Asp57 is the residue to look at first: an acid on a β-strand of the target, with the aromatic Phe59 close by. The starting binder, a nanobody, answers it with a salt bridge from Arg104 in its third CDR loop. Around this pair, nonpolar binder side chains cover target residues such as Ile10, Trp45 and Val51, while Ala53 and Ala54 in the second loop make backbone hydrogen bonds to target Glu24.

The target is a DUF4440 domain-containing protein from a nematode. All structures here are computed models, and whether a mutation helps or hurts binding is likewise a computed prediction that no experiment has checked. Numbering is sequential along each chain.

Target sequence: MADGVQTAQIITEEVNGGGEWAFERGSYHLDGTKGRESGAYLQIWKKVDGVWLIHNDCFNVIKNAC

Starting binder sequence: EVQLQESGGGLVQAGGSLRLSCAASGSTFVLLNAGWYRQAPGKQREVVAVIMAAGLGSYVDSVKGRFTISRDNAKNTVYLQMNSLKPEDTAVYYCNVIVIAHRRYEEWGKGTLVTVSS

Predicted structure:
Amino acid sequence: MADGVQTAQIITEEVNGGGEWAFERGSYHLDGTKGRESGAYLQIWKKVDGVWLIHNDCFNVIKNAC
Amino acid sequence: EVQLQESGGGLVQAGGSLRLSCAASGSTFVLLNAGWYRQAPGKQREVVAVIMAAGLGSYVDSVKGRFTISRDNAKNTVYLQMNSLKPEDTAVYYCNVIVIAHRRYEEWGKGTLVTVSS
């Protein structure tokens, strides 16, 4: 909505897992020149050679003001 | 679109330290996860460290205990503190991020050269 005013926020809601698997889920909030958008994300991680690597992720819009 | 700028590379003696920075800029976006990758001449690019949106980091075995990945969400900046550097750490280091800016996408920096002399 407001031109020149931009905010962006990510809120981690949960990180959990076991062994070689983990996930993180949370919400994101954007407020900028393309209007407001809120949504959720999920990232699934697999540990490979000591490093957590993205196995799958997804996100979706939950609220869009424009 | 999000742009990445790496900095902090250079020439350092073995045993020395460097801190790499990766600053993300652009229109409204959030950074989900980020990582540092490196490519030595004639080698394939390899993962060095990855940090989750929640701030949890992990490292390839060859750098554990020497390198630390961190992030500052207020500045949209990702860091790699490199201590006890060795000649085998010589490479171009690339920042990689996953972002949401009304769509999800991956972005790479242009790279910063780290040279460790013996």

Each mutant below is compared with the parent sequence, meaning the best binder so far.

### Isoleucine at 31, serine at 54

This mutant has isoleucine in place of Leu31, in the first loop, and serine in place of Ala54, in the second. Leu31 only grazes target Ile10; Ala54 packs on Thr12 and makes a backbone hydrogen bond to Glu24. With both mutations, the complex is predicted to form less readily, so the parent sequence stays. Ser54 keeps the old contacts and adds a side-chain hydrogen bond to Glu24, but Ala53 loses its backbone bond to the same residue. Burying a polar group may cost more than the new bond returns.

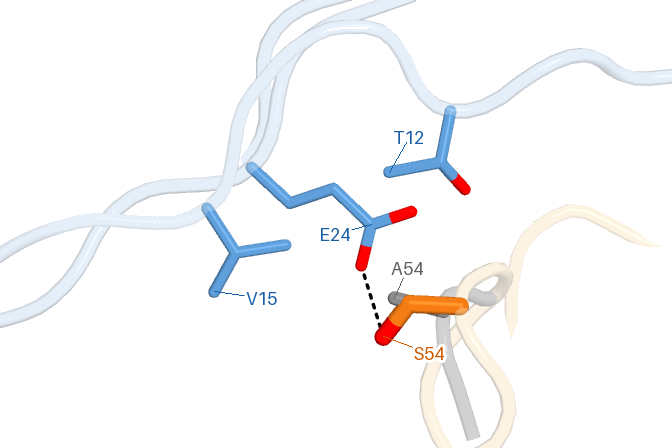
Serine in place of binder Ala54, with the old side chain gray, the new one orange, and target residues Thr12, Val15 and Glu24 blue. These views use one predicted model apiece and draw its polar contacts as dashes; some don't hold up in repeat predictions, and the text doesn't count them.

### Asparagine at 54, alanine at 98, glycine at 102

Asparagine replaces Ala54, alanine replaces Ile98 and glycine replaces His102, the last two in the third loop. Ile98 lies lightly against target Gln43 and Asp57, while His102 packs on Leu30, Lys34 and Glu37 and hydrogen-bonds to Glu37. In comparison to the parent sequence, the mutant shows a large predicted loss of affinity and is dropped. Asn54 gains packing on Glu24, but positions 98 and 102 no longer touch the target steadily. Glycine has no side chain to replace histidine's contacts, a likely part of the loss, though three mutations are mixed here.

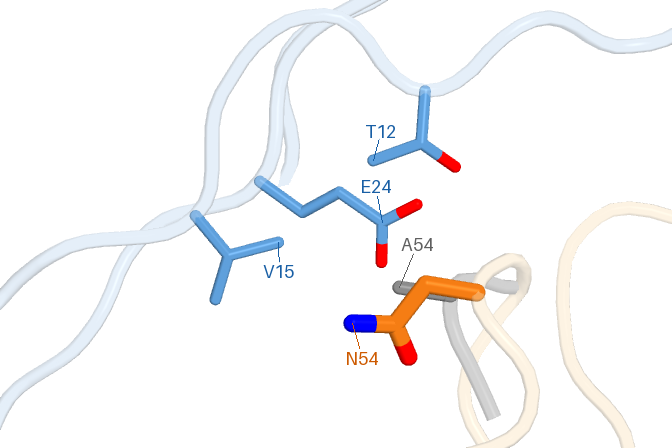
Asparagine in place of binder Ala54, near target residues Thr12, Val15 and Glu24.

### Arginine at 28, serine at 59

Arginine takes the place of Thr28, at the start of the first loop, and serine the place of Tyr59, at the end of the second. Thr28 packs on target Ala8 and Leu30; Tyr59 lightly touches Asp49, Gly50 and Val51. Predicted binding strength is higher than for the parent sequence, and this mutant becomes the new parent. Arg28 now packs on Gln6 and makes a backbone hydrogen bond to it. Ser59 touches the same residues as tyrosine did, while nearby Asp61 gains a backbone-to-backbone hydrogen bond with target Asp49. That bond may help, despite the two like charges, but the contacts do not show which mutation matters more.

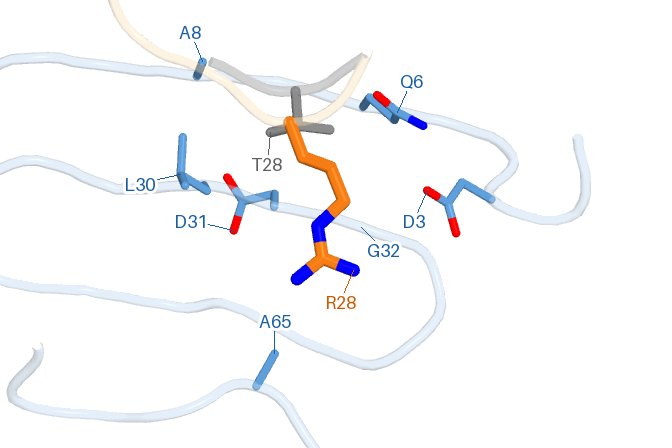
Arginine in place of binder Thr28, with target residues Asp3, Gln6, Ala8, Leu30, Asp31, Gly32 and Ala65.

### Isoleucine at 31, asparagine at 54, tyrosine at 59

Isoleucine replaces Leu31, asparagine replaces Ala54, and tyrosine returns in place of Ser59. The old residues graze Ile10, pack on Thr12 with a backbone bond to Glu24, and skim Asp49, Gly50 and Val51, respectively. When these mutations are introduced together, the modelled complex is weaker, and the parent sequence is kept. Asn54 again adds packing on Glu24, while the contacts at 31 and 59 stay the same. Packing is lost elsewhere, including Val47 on target Leu53. The polar asparagine may again be poorly suited to this spot, but the three effects cannot be separated.

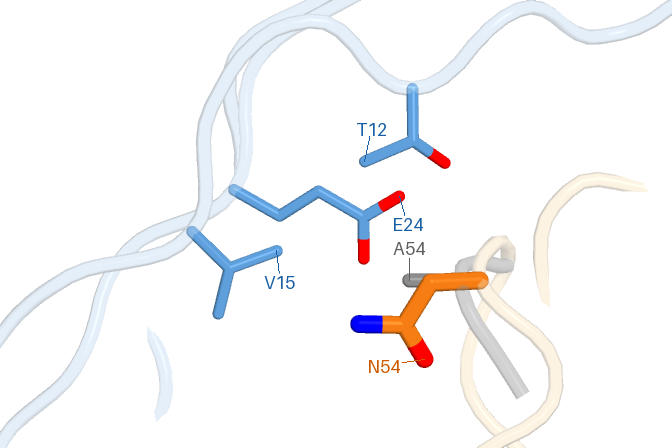
Asparagine in place of binder Ala54 in the Arg28 background, with target residues Thr12, Val15 and Glu24.

### Glutamate at 54, valine at 100

Glutamate replaces Ala54, and valine replaces Ile100 in the third loop. Ala54 has its usual contacts with Thr12 and Glu24; Ile100 packs on target Tyr28 and Phe59. If the binder undergoes both mutations, its complex with the target is expected to form less readily, and the parent sequence stands. Glu54 reaches Val15 as well as Thr12 and Glu24, and Val100 keeps both aromatic partners. Placing one acid against another, Glu54 against target Glu24, is a plausible cost.

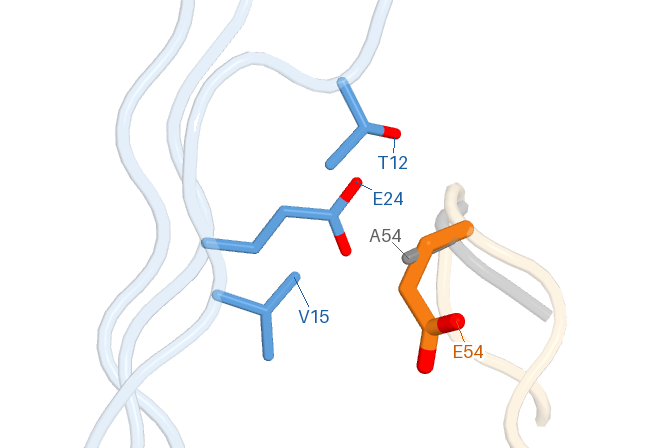
Glutamate in place of binder Ala54, beside target residues Thr12, Val15 and Glu24.

### Methionine at 31, serine at 33

Methionine replaces Leu31 and serine replaces Asn33, both in the first loop. Leu31 barely meets Ile10, whereas Asn33 hydrogen-bonds to target Gln43 and packs on Trp45 and Ile54. Against the parent sequence, the mutant shows no real change in predicted affinity, and it is not carried forward. Ser33 retains the bond to Gln43 and the packing on Trp45 but gives up Ile54, which binder Ile98 now covers. The small polar serine probably suffices because it can still hydrogen-bond.

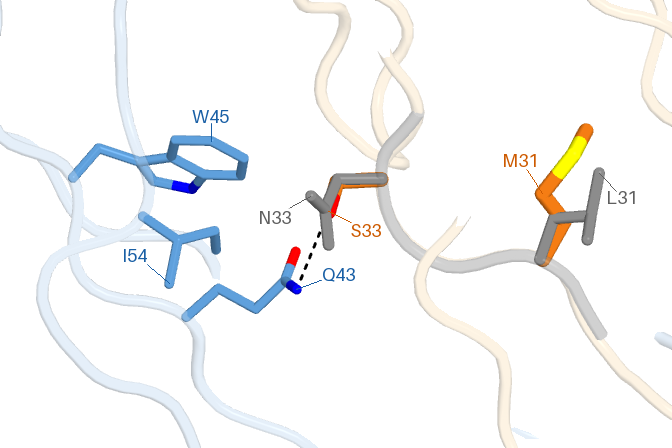
Serine in place of binder Asn33 and methionine in place of Leu31, with target residues Gln43, Trp45 and Ile54.

### Arginine at 29, phenylalanine at 100, leucine at 104

Arginine replaces Phe29, phenylalanine replaces Ile100, and leucine replaces Arg104. Phe29 brushes target Ala8 and Leu30, Ile100 packs on Tyr28 and Phe59, and Arg104 packs on Phe59 and Asp57 while holding its salt bridge to Asp57. Binding strength seems far lower than for the parent sequence in the prediction, so the mutant is set aside. Arg29 forms a new salt bridge with Asp3, and Phe100 spreads onto Ile10 and Leu30. Leu104 still packs on Asp57 but, being uncharged, cannot pair with it; that may outweigh the gains.

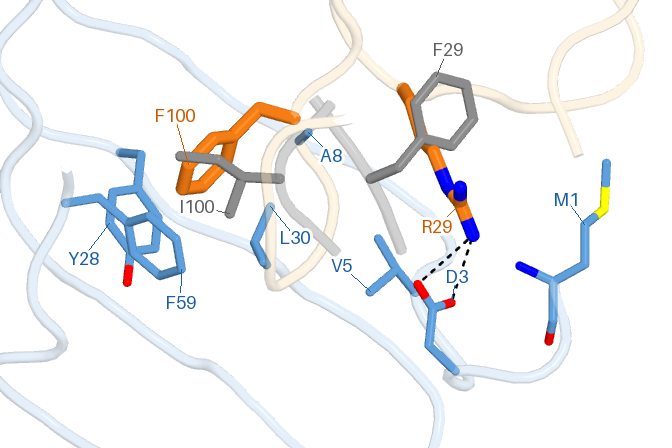
Phenylalanine in place of binder Ile100 and arginine in place of Phe29, with target residues Met1, Asp3, Val5, Ala8, Tyr28, Leu30 and Phe59.

### Isoleucine at 31, threonine at 32, asparagine at 103

Isoleucine replaces Leu31, threonine replaces Leu32, and asparagine replaces Arg103 in the third loop. Leu32 packs on target Tyr41 and Gln43; Leu31 and Arg103 only graze Ile10 and Phe59. With these mutations, the complex is predicted to be tighter, and the mutant becomes the parent sequence. Thr32 packs on Ile10 and hydrogen-bonds to Gln43, while positions 31 and 103 keep their slight contacts. A polar side chain facing polar Gln43 is a likely contributor, though the other two mutations may also share in the gain.

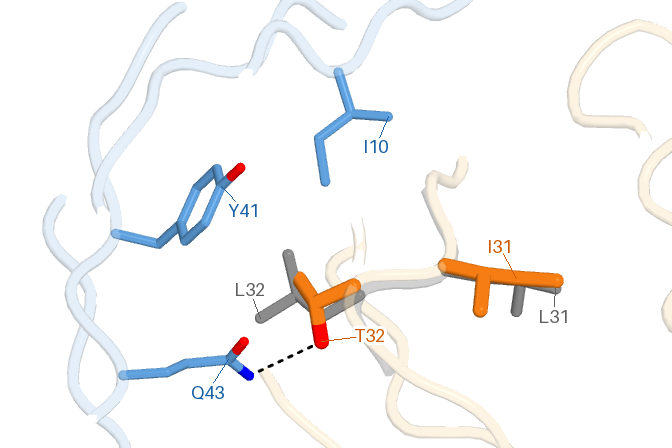
Threonine in place of binder Leu32 and isoleucine in place of Leu31, with target residues Ile10, Tyr41 and Gln43.

### Valine at 28, tyrosine at 32, methionine at 59

Valine replaces Arg28, tyrosine replaces Thr32, and methionine replaces Ser59. In the current parent, Arg28 hydrogen-bonds to the backbone of target Asp31 and packs on Asp31 and Gly32; Thr32 serves Ile10 and Gln43; Ser59 skims Asp49, Gly50 and Val51. The mutant's complex is expected to form far less readily, and the parent sequence remains. Val28 packs on Val5, Gln6 and Thr7 instead, and Tyr32 adds Tyr41 and a hydrogen bond to Asp57. The second loop loses backbone bonds to Thr12 and Glu24. Valine's nonpolar side chain cannot replace arginine's hydrogen bond, which may be part of the cost.

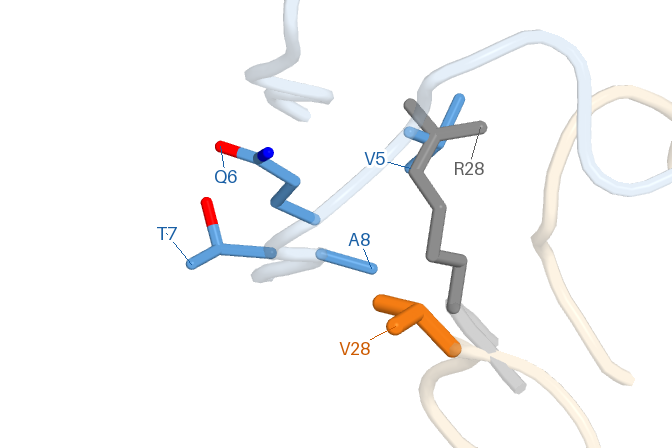
Valine in place of binder Arg28, the old binder laid onto the new pose, with target residues Val5, Gln6, Thr7 and Ala8.

### Histidine at 54, aspartate at 106

Histidine replaces Ala54 and aspartate replaces Glu106, near the end of the third loop. Ala54 packs on Thr12 and makes backbone hydrogen bonds to Thr12 and Glu24; Glu106 has no steady contact. Compared with the parent sequence, this mutant shows a predicted loss of affinity and goes no further. His54 packs on Thr12, Val15 and Glu24 and adds a side-chain bond to Glu24, but the backbone bond to Thr12 disappears, as does Ala53's to Glu24. A larger, polar side chain may disturb this tight edge. Asp106 remains without contact.

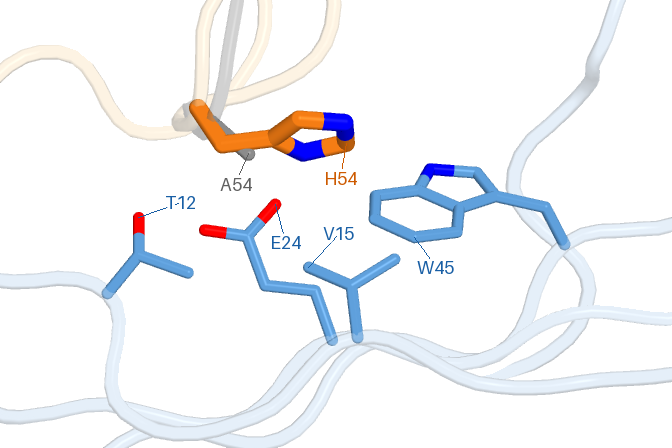
Histidine in place of binder Ala54, with target residues Thr12, Val15, Glu24 and Trp45.

### Tryptophan at 30, histidine at 104

Tryptophan replaces Val30, in the first loop, and histidine replaces Arg104. Val30 packs on target Ala8, Gln9 and Ile10; Arg104 holds Asp57 and packs on Phe59. Predicted binding strength is far below that of the parent sequence, which stays in place. Trp30 covers Ile10, Tyr28, Leu30 and Tyr41, yet Arg28 loses its packing on Asp31 and Gly32, and Thr32 its packing on Ile10. His104 merely grazes Asp57. Tryptophan's bulk may crowd its neighbours, but the lost salt bridge is an equally open explanation.

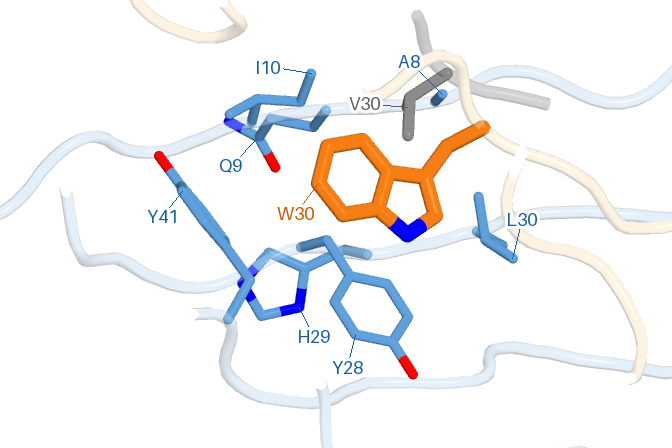
Tryptophan in place of binder Val30, with target residues Ala8, Gln9, Ile10, Tyr28, His29, Leu30 and Tyr41.

### Threonine at 28, tyrosine at 59

Threonine replaces Arg28 and tyrosine replaces Ser59, restoring the starting residues at both positions. Arg28 binds the backbone of target Asp31 and packs on Asp31 and Gly32; Ser59 has only its light contacts. When this pair is introduced, the modelled complex is much weaker, and the parent sequence is retained. Thr28 still hydrogen-bonds to the Asp31 backbone and packs on Leu30, while Asp61 loses its backbone bond with Asp49. Threonine is shorter and uncharged, which may explain part of the drop. The arginine and serine matter as a pair; their separate shares remain unknown.

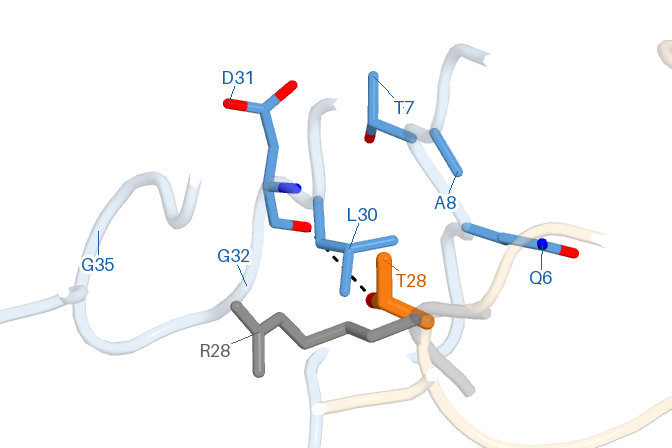
Threonine in place of binder Arg28, with target residues Gln6, Thr7, Ala8, Leu30, Asp31, Gly32 and Gly35.

### Aspartate at 28, tyrosine at 100

Aspartate replaces Arg28, and tyrosine replaces Ile100. The arginine contacts Asp31 and Gly32, and the isoleucine packs on Tyr28 and Phe59. The mutant's complex is predicted to form far less readily, leaving the parent sequence unchanged. Asp28 hydrogen-bonds to the backbones of Asp31 and Gly32; Tyr100 adds packing on Tyr41 and a hydrogen bond to Asp57. On paper these contacts look richer. Reversing the charge beside target Asp31 is a plausible penalty, but tyrosine's share is unresolved.

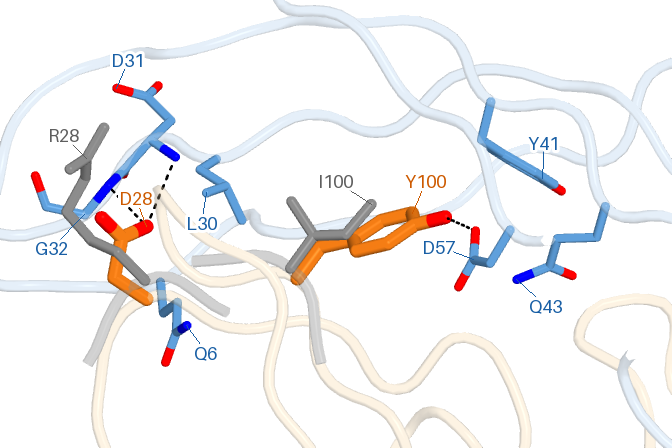
Tyrosine in place of binder Ile100 and aspartate in place of Arg28, with target residues Gln6, Leu30, Asp31, Gly32, Tyr41, Gln43 and Asp57.

### Aspartate at 32, threonine at 50

Aspartate replaces Thr32, and threonine replaces Val50 at the start of the second loop. Thr32 packs on Ile10 and bonds to Gln43; Val50 packs on target Trp45 and Val51. In comparison to the parent sequence, the mutant shows a computed loss of affinity, and it is discarded. Asp32 keeps both contacts but sits near Asp57, a like charge that probably counts against it. Thr50 hydrogen-bonds to the Trp52 backbone but gives up Trp45, and Asn33 loses its bond to Gln43.

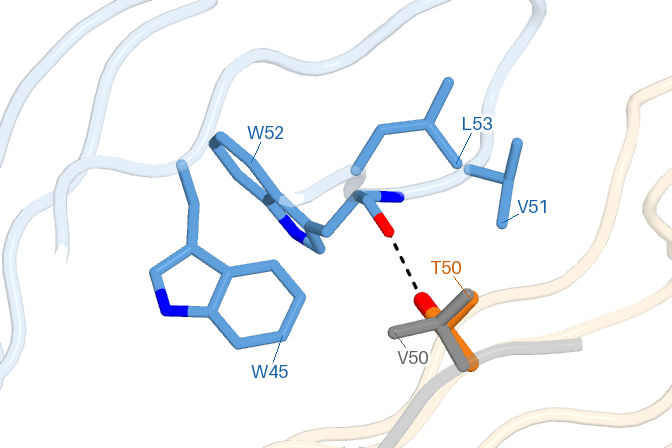
Threonine in place of binder Val50, with target residues Trp45, Val51, Trp52 and Leu53.

### Proline at 31, glutamine at 59

Proline replaces Ile31, and glutamine replaces Ser59. Ile31 grazes Ile10, and Ser59 touches Asp49, Gly50 and Val51 just as lightly. Binding strength seems far lower than for the parent sequence, again by prediction, and the parent is kept. Pro31 makes no steady contact, while Gln59 repeats serine's. Nearby, Arg28 loses its packing on Asp31 and Gly32, and Val30 loses Gln9. These changes do not fully explain so large a drop.

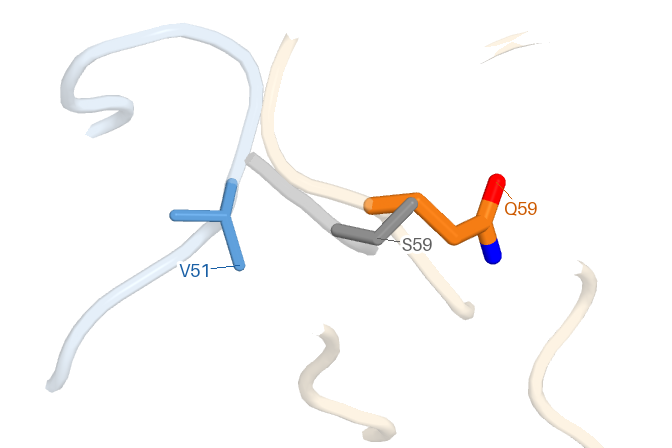
Glutamine in place of binder Ser59, with target residue Val51.

### Tryptophan at 28, leucine at 33, serine at 104

Tryptophan replaces Arg28, leucine replaces Asn33, and serine replaces Arg104. The old residues bind the Asp31 backbone, hydrogen-bond to Gln43, and form the salt bridge with Asp57, respectively. With all three mutations the predicted complex is much weaker, and the parent sequence holds. Trp28 packs widely, from Leu30 to Glu37, and bonds to the Gly35 backbone. Leu33 still packs on Trp45 and Ile54 but cannot hydrogen-bond to Gln43; Ser104 bonds to Asp57 without a charge. Those polar losses may outweigh the added packing.

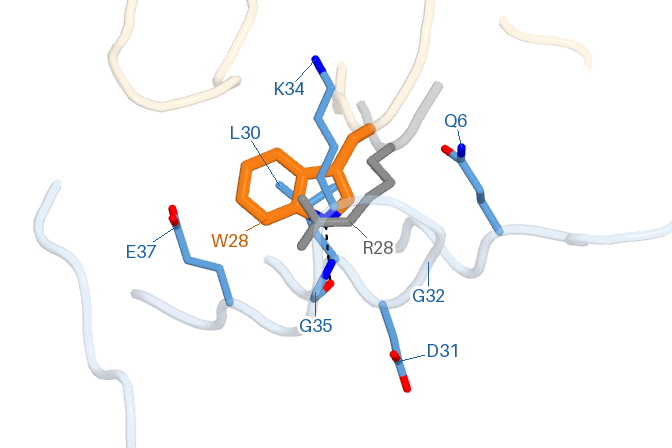
Tryptophan in place of binder Arg28, with target residues Gln6, Leu30, Asp31, Gly32, Lys34, Gly35 and Glu37.

### Isoleucine at 30, leucine at 59, valine at 102

Isoleucine replaces Val30, leucine replaces Ser59, and valine replaces His102. Val30 packs on Ala8, Gln9 and Ile10, Ser59 has its faint contacts, and His102 packs on and hydrogen-bonds to Glu37. This mutant's complex is expected to form far less readily, so the parent sequence continues. Ile30 adds Tyr28 and Leu30, Leu59 still only skims the surface, and Val102 merely brushes Phe59. Valine cannot hydrogen-bond to Glu37 through its side chain, a likely part of the loss.

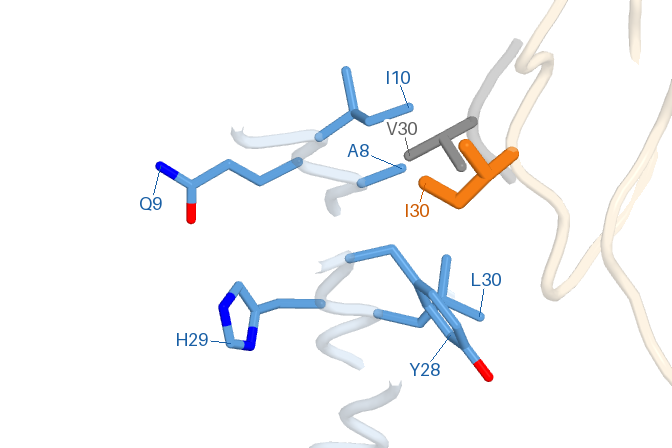
Isoleucine in place of binder Val30, with target residues Ala8, Gln9, Ile10, Tyr28, His29 and Leu30.

### Alanine at 98, aspartate at 106

Alanine replaces Ile98, and aspartate replaces Glu106, both in the third loop. Ile98 only grazes target Asp57, and Glu106 has no steady contact. Compared with the parent sequence, the mutant shows a predicted gain in affinity, and it becomes the new parent. Neither new residue touches the target steadily. Ala54 even loses its backbone bond to Thr12, while Arg104 keeps its salt bridge to Asp57. The contacts do not explain the gain, nor do they divide it between the two mutations.

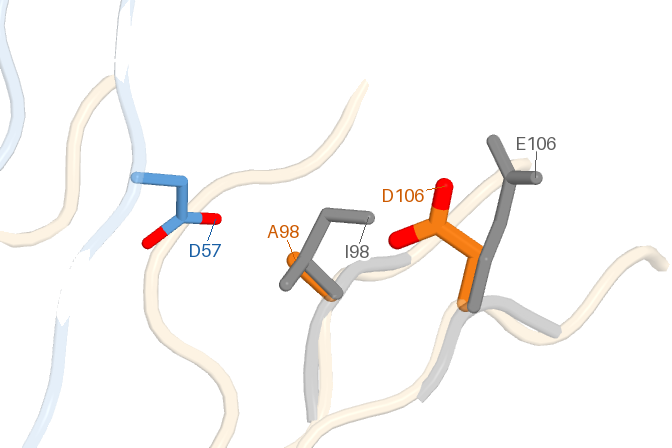
Alanine in place of binder Ile98 and aspartate in place of Glu106, with target residue Asp57.

### Tyrosine at 59, glycine at 102

Tyrosine replaces Ser59, and glycine replaces His102. Ser59 lightly touches Asp49, Gly50 and Val51; His102 packs on and hydrogen-bonds to Glu37. Predicted binding strength is far lower than for the parent sequence, and the mutant is rejected. Tyr59 has the same faint contacts as serine, while Gly102 only brushes Phe59. Val30 gains Tyr28 and Leu30, but Arg28 loses its packing on Asp31 and Gly32. Removing the histidine side chain is a plausible main cost, though tyrosine may contribute.

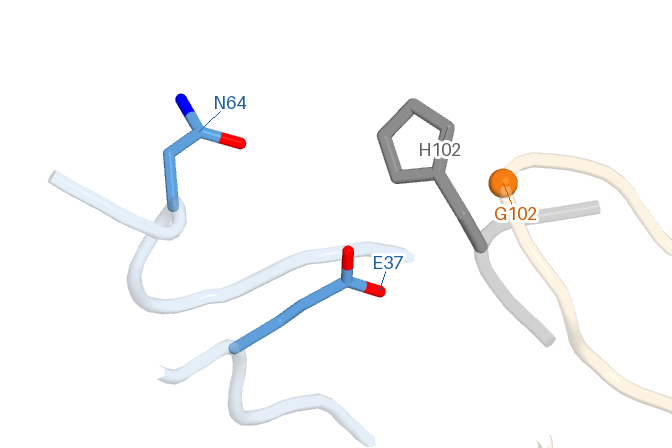
Glycine in place of binder His102, with target residues Glu37 and Asn64.

### The resulting binder

The best sequence is the parent of that last mutant, with alanine at 98 and aspartate at 106. It is predicted to bind far better than the starting sequence.

Final binder sequence: EVQLQESGGGLVQAGGSLRLSCAASGSRFVITNAGWYRQAPGKQREVVAVIMAAGLGSSVDSVKGRFTISRDNAKNTVYLQMNSLKPEDTAVYYCNVAVIAHNRYDEWGKGTLVTVSS

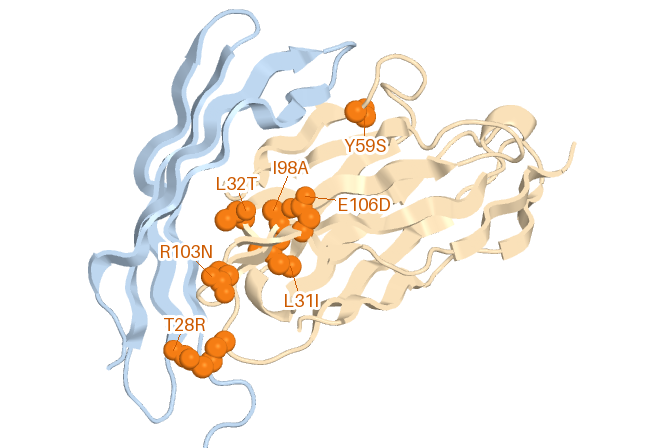
The whole final complex, with the target pale blue, the binder pale orange, and side chains that differ from the start shown as orange spheres.

### What this target wants from a binder

The predictions favor a positive charge at binder position 104, facing target Asp57. Leucine, histidine and serine there all appear in much weaker mutants, though never alone. They also favor arginine at 28, beside Asp31, paired with serine at 59; valine, threonine, aspartate and tryptophan at 28 all accompany large losses. Position 59 itself makes only faint contacts, so its own preference is unclear.

At 102, histidine suits Glu37, and glycine or valine loses that hydrogen bond. At 33, a small polar residue that can bond to Gln43 is favored: asparagine and serine look equivalent, while leucine appears in a much weaker mutant. Threonine fits 32, between Ile10 and Gln43; an acid there sits too near Asp57.

The nonpolar positions call for restraint. Valine at 30 and isoleucine at 100 remain the best choices tried, and larger replacements accompany large losses even when they touch more of the target. Valine at 50 keeps its packing on Trp45. Alanine at 54 is best left small and nonpolar, since serine, asparagine, glutamate and histidine all appear in weaker mutants. Most of these mutations were made in combination, so each preference is a lead to test singly. The broader lesson is that added contacts alone do not predict a better binder here.